Student: The target is an SRPBCC family protein from Companilactobacillus.

Target sequence: MEELLMKKLFTNTVLIKENLSKVQQVLMDGPQLMRWNPAISSLKNGTNNSFIIHRNDPAINSDEVLTIESKDQQVSYRSINGRLEYQLIFNLVEKVGSTLVTEDFYLLKDETLAIVFLQPIAKQAFNRNLNGLKRIIEINK

Starting minibinder: MSLRKIIKKRFEKLIDFAEKKNLKNEELGEELRELRDAFDNVDDDDDDDEEVDELLKKFFRLFFLVLDLYEKRRR

A model of the two together, with the target as the first chain:
């Protein structure tokens, strides 16, 4: 494949002890982002199911516009207007008593330096948030 | 591997990159010194999130400065 436009940078997974529809509902609910993304200091509604997000330092994207979409058993976050523009795709698979969440991160633009220098840091930061998602969902069971 | 160690490895690679591309200015030199000092002054006690957050903050500042200088030079 010649294009570099949507290269998967990393994958994280988590197993959440809750049914798929509930996990999907939380992922789709923009205002709930602040419950499991502690760096987010403000979140405001935009247009067309988008959210204007500000993050406290340290942050790669101090400001961004995040659009949330869902189809079938997949939730997609698309982030623009930040220093790194990305798409985060959550694939949900039902397990017995649980939901397996696979989080795939894609850069929307060719950012060779970001890939080399930021990838392992970003992977760990998104994984911490993903485990935060598990925590808030399982506490509310 | 701890996040502190990950940041340190990326910092070392970023220094090598800046040197290889001959990227220099006064602001870059200061940011490099500050981050290097932050690593040198801290024993690896697996310290709290606040210290790691400060390292990340300095690293992101340095990275974007290097990126800006590199992009400007390529024009």
């Amino acid at each position: 494949m010649e294009e570099l436009l949507m290269k998967k940078l990393f994958t994280n997974t988590v197993l959440i002890k809750e049914n798929l529809s509930k996990v999907q509902q939380v992922l789709m609910d923009g205002p709930q982002l602040m419950r499991w993304n502690p760096a987010i200091s403000s979140l405001k509604n935009g247009t067309n199911n988008s959210f204007i997000i500000h993050r406290n330092d340290p942050a790669i994207n101090s400001d961004e516009v995040l659009t949330i979409e869902s189809k079938d058993q997949q939730v997609s976050y698309r982030s623009i207007n930040g220093r790194l523009e990305y798409q985060l795709i959550f694939n949900l698979v039902e397990k017995v008593g649980s939901t397996l969440v696979t989080e795939d991160f894609y850069l929307l633009k060719d950012e060779t330096l970001a890939i080399v220098f930021l990838q392992p840091i970003a992977k760990q930061a998104f994984n911490r948030n993903l485990n935060g998602l598990k925590r808030i969902i399982e506490i509310n069971k | 591997m701890s996040l502190r160690k990950i940041i340190k490895k990326r910092f070392e690679k970023l220094i090598d990159f800046a040197e290889k591309k001959n990227l220099k200015n006064e602001e870059l030199g200061e940011e490099l010194r500050e981050l290097r000092d932050a690593f040198d002054n801290v024993d690896d006690d697996d310290d709290d999130d606040e210290e790691v957050d400060e390292l990340l903050k300095k690293f992101f500042r340095l990275f974007f400065l290097v990126l800006d200088l590199y992009e400007k030079r390529r024009r």

Tutor: All structures and outcomes here are computed predictions, untested by experiment.

Student: What happens with lysine in place of the binder's Met1, arginine in place of Ile7 and tyrosine in place of Phe64? The old residues respectively graze the target's Gln124, touch Ile121 and touch Arg83.

Tutor: The variant is far inferior by the score, with no reliable placement on the target. A charge beside hydrophobic Ile121 may be costly, but the substitutions cannot be separated.

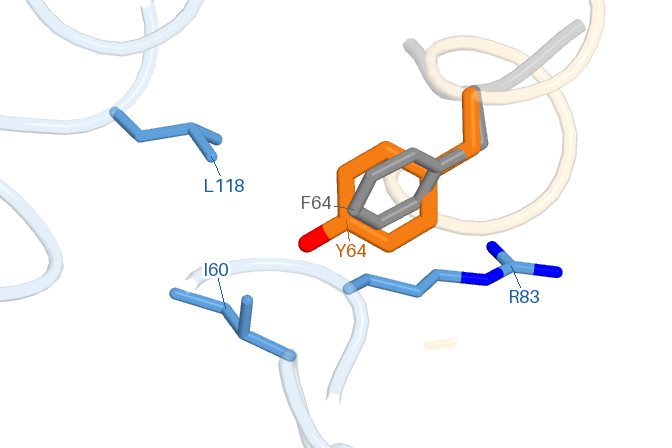
Tyrosine in place of Phe64, overlaid on the earlier pose near Ile60, Arg83 and Leu118, with old side chain gray, new orange and target residues blue. Throughout, dashed lines are the polar contacts of just the one model drawn; a bond that most other predictions lack is treated as absent in the text.

Student: Back on the starting design, what about methionine in place of Ile6, glutamate in place of Leu14, tyrosine in place of Leu56 and aspartate in place of Phe64? These touch, in order, the target's Pro120, Phe117, Pro58 with Ile121, and Arg83.

Tutor: They are predicted to impair binding severely, and no dependable pose emerges. Glutamate plausibly makes a poor neighbor for Phe117's nonpolar ring.

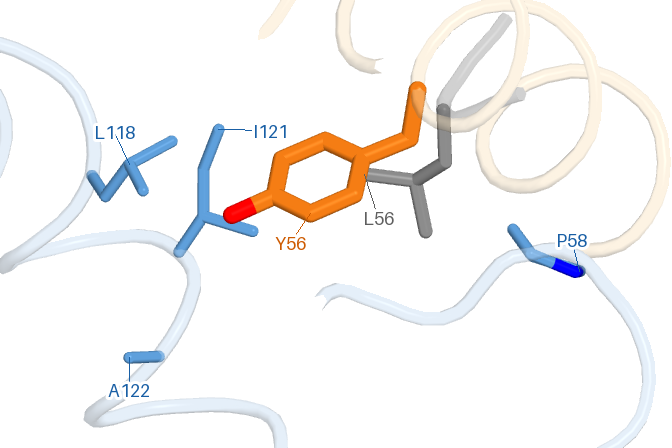
Tyrosine in place of Leu56, overlaid on the earlier pose near the target's Pro58, Leu118 and Ile121.

Student: And histidine in place of Phe59, with leucine in place of Phe63? In the binder's third helix, Phe59 meets the target's Ile121, while Phe63 covers Leu113, Phe117 and Leu118.

Tutor: By the score, that is far inferior. His59 only brushes the target and Leu63 loses Leu113. Salt bridges form elsewhere, but apparently cannot replace the hydrophobic packing.

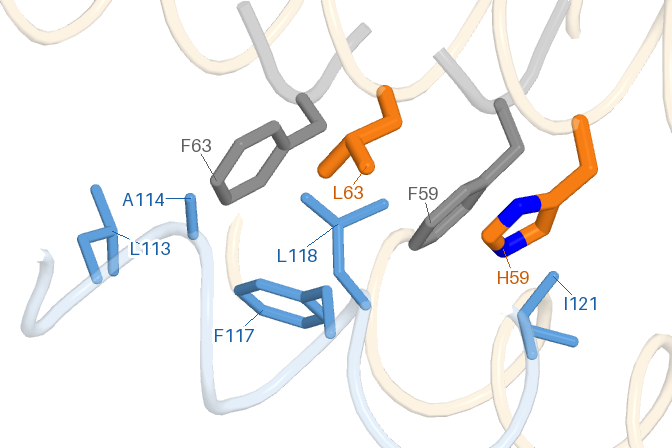
Histidine in place of Phe59 and leucine in place of Phe63, near the target's Leu113, Phe117, Leu118 and Ile121.

Student: Consider leucine in place of Arg10 and tryptophan in place of Phe63. Arg10, in the first helix, hydrogen-bonds to the backbone of the target's Val116 and touches Phe117 and Pro120.

Tutor: The pair is predicted to impair binding. Leu10 gains Ile121 but cannot make that hydrogen bond; Trp63 reaches Arg83 and Ala114 but leaves Leu113. Either loss could matter.

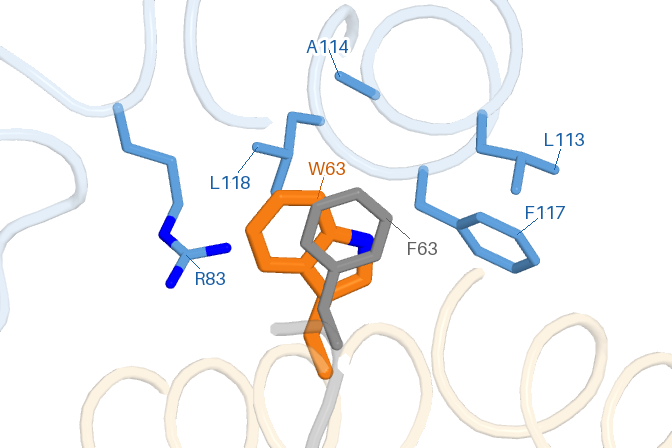
Tryptophan in place of Phe63, near the target's Arg83, Leu113, Ala114 and Phe117.

Student: How about glutamate in place of Met1, which grazes the target's Gln124, and tryptophan in place of Leu67, which touches Leu113?

Tutor: This variant is superior by the score and becomes the current lead. Glu1 still just grazes Gln124, whereas Trp67 adds the target's Leu84 and Glu111, and the binder's Asp68 forms a salt bridge with Arg83. The broad ring may help, though it is not tested alone.

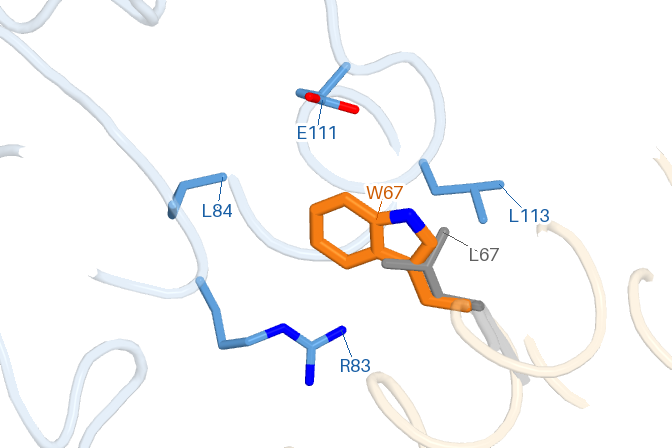
Tryptophan in place of Leu67, near the target's Arg83, Leu84, Glu111 and Leu113.

Student: Take histidine in place of Leu3, phenylalanine in place of Asp53, asparagine in place of Phe59 and glutamate in place of Trp67. Leu3 touches the target's Ile121 and Gln124, Asp53 meets Pro58, and the others sit as described.

Tutor: The result is far inferior to the current lead by the score, with no trustworthy pose. Turning several hydrophobic contact residues polar probably undermines the interface.

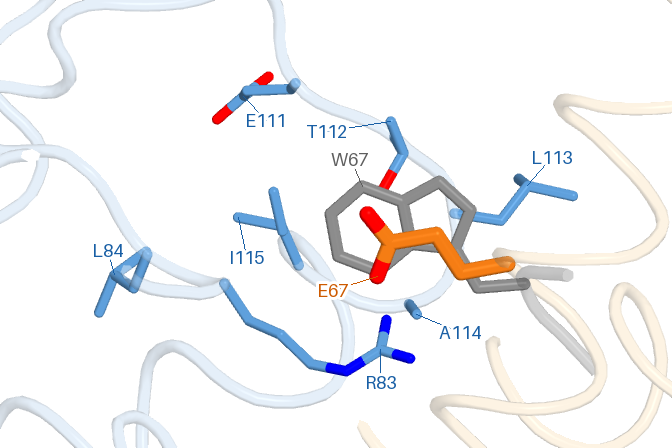
Glutamate in place of Trp67, near the target's Arg83, Leu84, Glu111 and Leu113.

Student: What of serine in place of Leu3 and isoleucine in place of Trp67, giving smaller neighbors to the target's Ile121 and Leu113?

Tutor: These are predicted to impair binding. Ser3 hydrogen-bonds to Gln124 but gives up Ile121, and Ile67 retains only Leu113. Less nonpolar surface is probably buried.

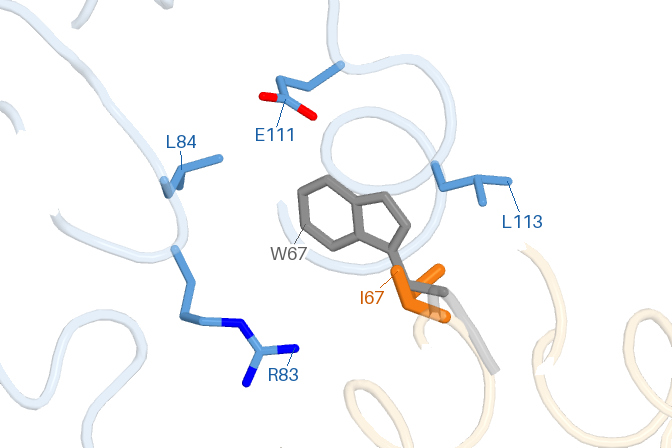
Isoleucine in place of Trp67, near the target's Leu84, Glu111 and Leu113.

Student: Suppose we put methionine in place of Leu3, glutamine in place of Arg10 and glutamate in place of Phe64. Leu3 and Arg10 keep their earlier partners, and Phe64 now touches the target's Ile60 and Arg83.

Tutor: Together they are predicted to improve binding, giving a new current lead. Met3 preserves leucine's contacts, Glu64 keeps only Ile60, and Gln10 hydrogen-bonds to the backbones of both Val116 and Phe117. Its amide may suit that exposed backbone, but the credit belongs to the combination.

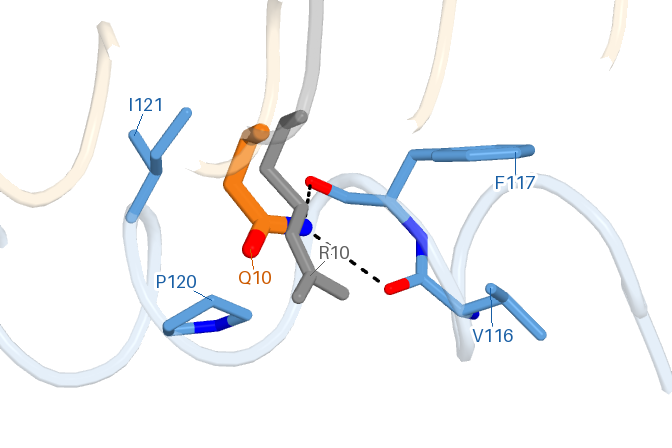
Glutamine in place of Arg10, near the target's Val116, Phe117, Pro120 and Ile121.

Student: And asparagine in place of Ile7, tyrosine in place of Phe59 and tyrosine in place of Phe60? Ile7 now grazes the target's Ile121, Phe59 rests against it, and Phe60 nestles among Pro58, Ala59, Ile60, Leu118 and Ile121.

Tutor: The variant is far inferior by the score. Tyr59 gains a hydrogen bond to Phe117's backbone, but Tyr60 loses Leu118, and the binder's Met3 and Ile6 slip off Ile121. The pocket around position 60 may not accommodate a hydroxyl.

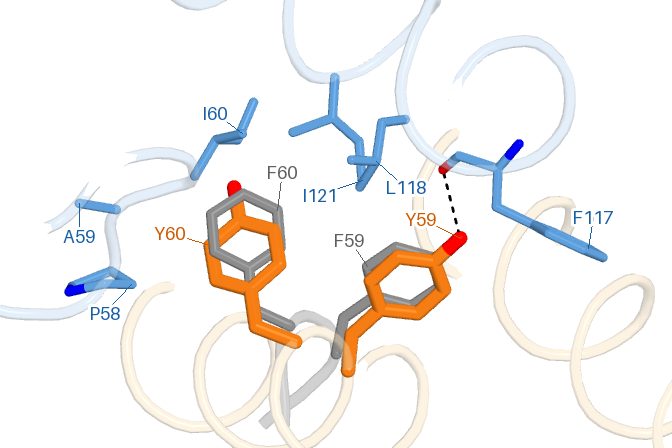
Tyrosine in place of both Phe59 and Phe60, near the target's Pro58, Ile60, Phe117 and Leu118.

Student: What about arginine in place of Ile6, asparagine in place of Phe17, valine in place of Asp53 and leucine in place of Phe60? Ile6 touches the target's Pro120 and Ile121, Phe17 covers Leu113 and Phe117, Asp53 meets Pro58, and Phe60 fills its pocket.

Tutor: They are predicted to impair binding greatly, leaving the pose uncertain. Removing aromatic rings and adding charge probably both suit this greasy surface poorly.

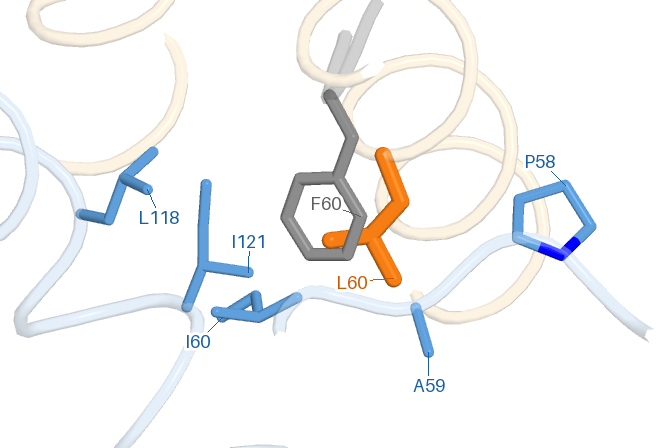
Leucine in place of Phe60, near the target's Pro58, Ala59, Ile60, Leu118 and Ile121.

Student: How does asparagine in place of Asp53, beside the target's Pro58, fare with isoleucine in place of Lys58, which has no steady contact?

Tutor: The score is about level, so the current lead stays. Asn53 still touches Pro58 and the binder's Ile58 makes no lasting contact, suggesting neither charge is needed.

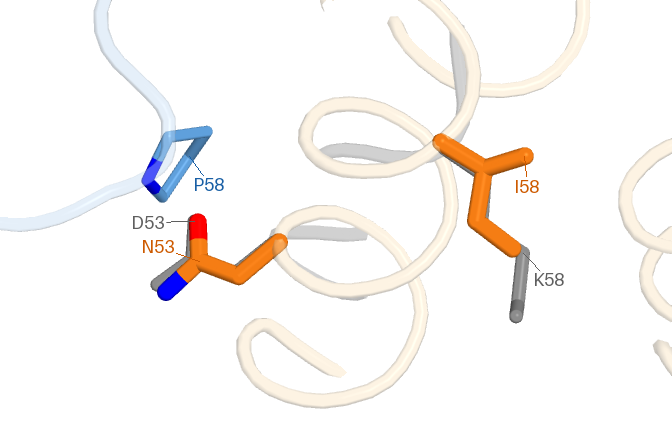
Asparagine in place of Asp53 and isoleucine in place of Lys58, with the target's Pro58.

Student: Consider leucine in place of Lys13, arginine in place of Lys57, tyrosine in place of Phe59 and tyrosine in place of Trp67. Lys13 touches the target's Phe117; Lys57, Asp57 and Pro58; Phe59, Ile121; and Trp67, Arg83, Leu84 and Leu113.

Tutor: Superior by the score, this becomes the current lead. Leu13 and Arg57 keep the same partners, and Tyr59 again hydrogen-bonds to Phe117's backbone. Tyr67 touches only Leu113, so tryptophan's wider reach is dispensable, while Glu64 takes over from Asp68 in bridging to the target's Arg83. Tyr59's earlier companions probably caused that variant's decline, though no single substitution can claim this gain.

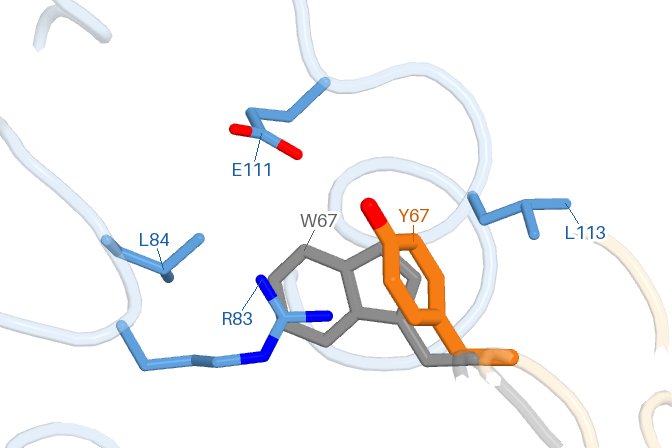
Tyrosine in place of Trp67, near the target's Arg83, Leu84, Glu111 and Leu113.

Student: And threonine in place of Asp47, a loop residue without steady contacts, plus asparagine in place of Asp53, by the target's Pro58?

Tutor: Predicted binding is essentially unchanged, as are both positions' contacts. Neither is carried forward.

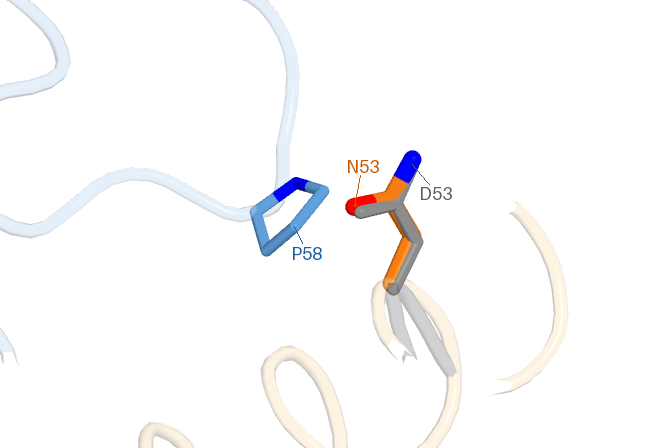
Asparagine in place of Asp53, beside the target's Pro58.

Student: What about asparagine in place of Gln10, phenylalanine in place of Tyr59, arginine in place of Phe60 and methionine in place of Tyr67? Gln10 and Tyr59 bond to the target's backbone, Phe60 occupies the pocket, and Tyr67 touches Leu113.

Tutor: That set is predicted to impair binding sharply. Asn10 and Phe59 lose those hydrogen bonds, while Met67 adds Phe117. Arg60 bonds to the backbones of the target's Ala59 and Ile60 but abandons Pro58, Leu118 and Ile121, probably a poor trade.

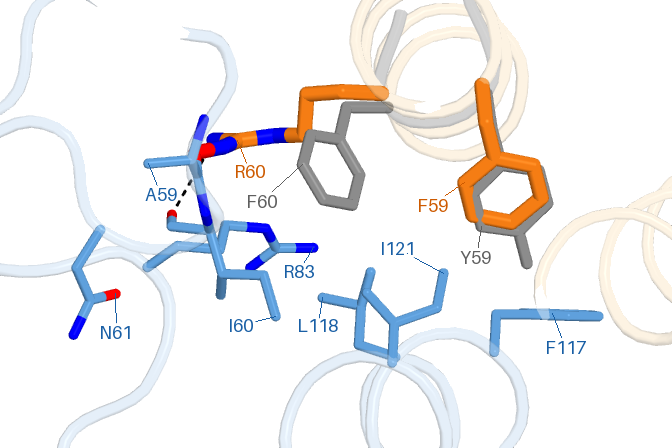
Arginine in place of Phe60 and phenylalanine in place of Tyr59, near the target's Ala59, Ile60, Phe117 and Ile121.

Student: And asparagine in place of Asp53, with phenylalanine in place of Tyr70? They touch the target's Pro58 and Leu113, respectively.

Tutor: The score hardly moves, and the current lead stands. Both contacts persist, so Tyr70's hydroxyl seems unnecessary.

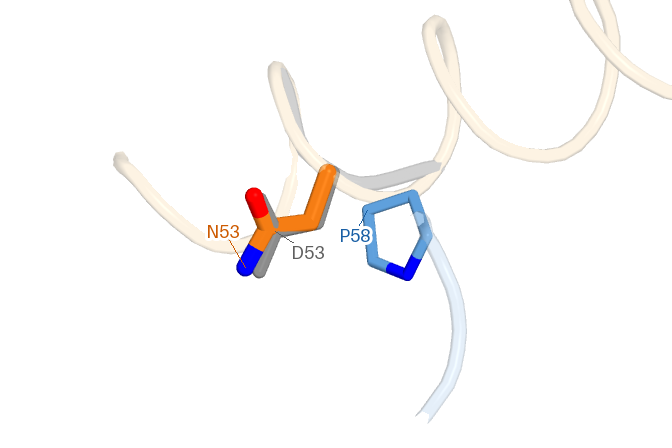
Asparagine in place of Asp53, with the target's Pro58.

Student: What of arginine in place of Glu30, threonine in place of Asp47 and asparagine in place of Asp53? Only Asp53 steadily touches the target, at Pro58.

Tutor: The variant is comparable by the score and is not kept. Asn53 retains Pro58, while Arg30, in the second helix, and Thr47 remain outside the interface, which likely explains the tie.

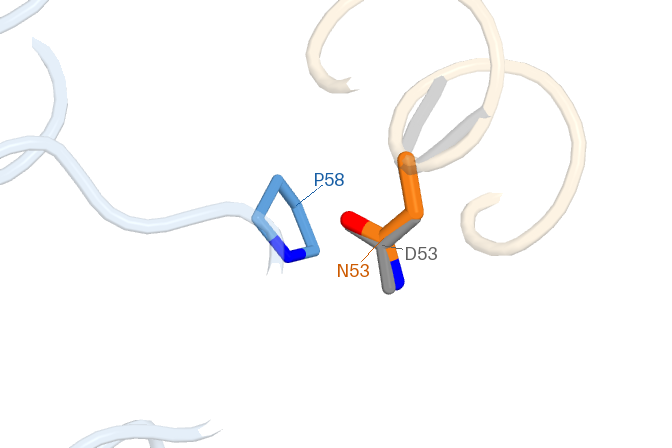
Asparagine in place of Asp53, next to the target's Pro58.

Student: Which design is best overall?

Tutor: The current lead, far superior to the start by the score, with a confidently predicted interface. It carries Glu1, Met3, Gln10, Leu13, Arg57, Tyr59, Glu64 and Tyr67.

Final sequence: ESMRKIIKKQFELLIDFAEKKNLKNEELGEELRELRDAFDNVDDDDDDDEEVDELLRKYFRLFELVYDLYEKRRR

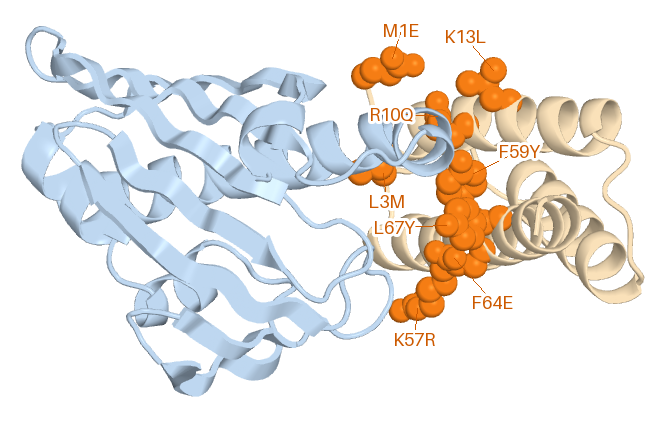
The final complex, with the target pale blue, the binder pale orange and side chains differing from the start as orange spheres.

Student: So what does this target want from a binder?

Tutor: The predictions favor hydrophobic cover for the target's Leu113, Phe117, Leu118, Pro120 and Ile121, and its Pro58 loop. On the binder, that means phenylalanines at 17, 60 and 63, aliphatic side chains at 3, 6, 13, 14 and 56, and aromatic rings at 67 and 70. Favored polar contacts are Gln10 and Tyr59 to the target's backbone, and Glu64 to Arg83. Positions 30, 47 and 58 appear tolerant, and 53 accepts asparagine. The predictions argue against shrinking the central rings or putting polar groups into the hydrophobic patch, especially at 60, even for a new hydrogen bond. Since substitutions always come in groups, each individual preference remains an inference.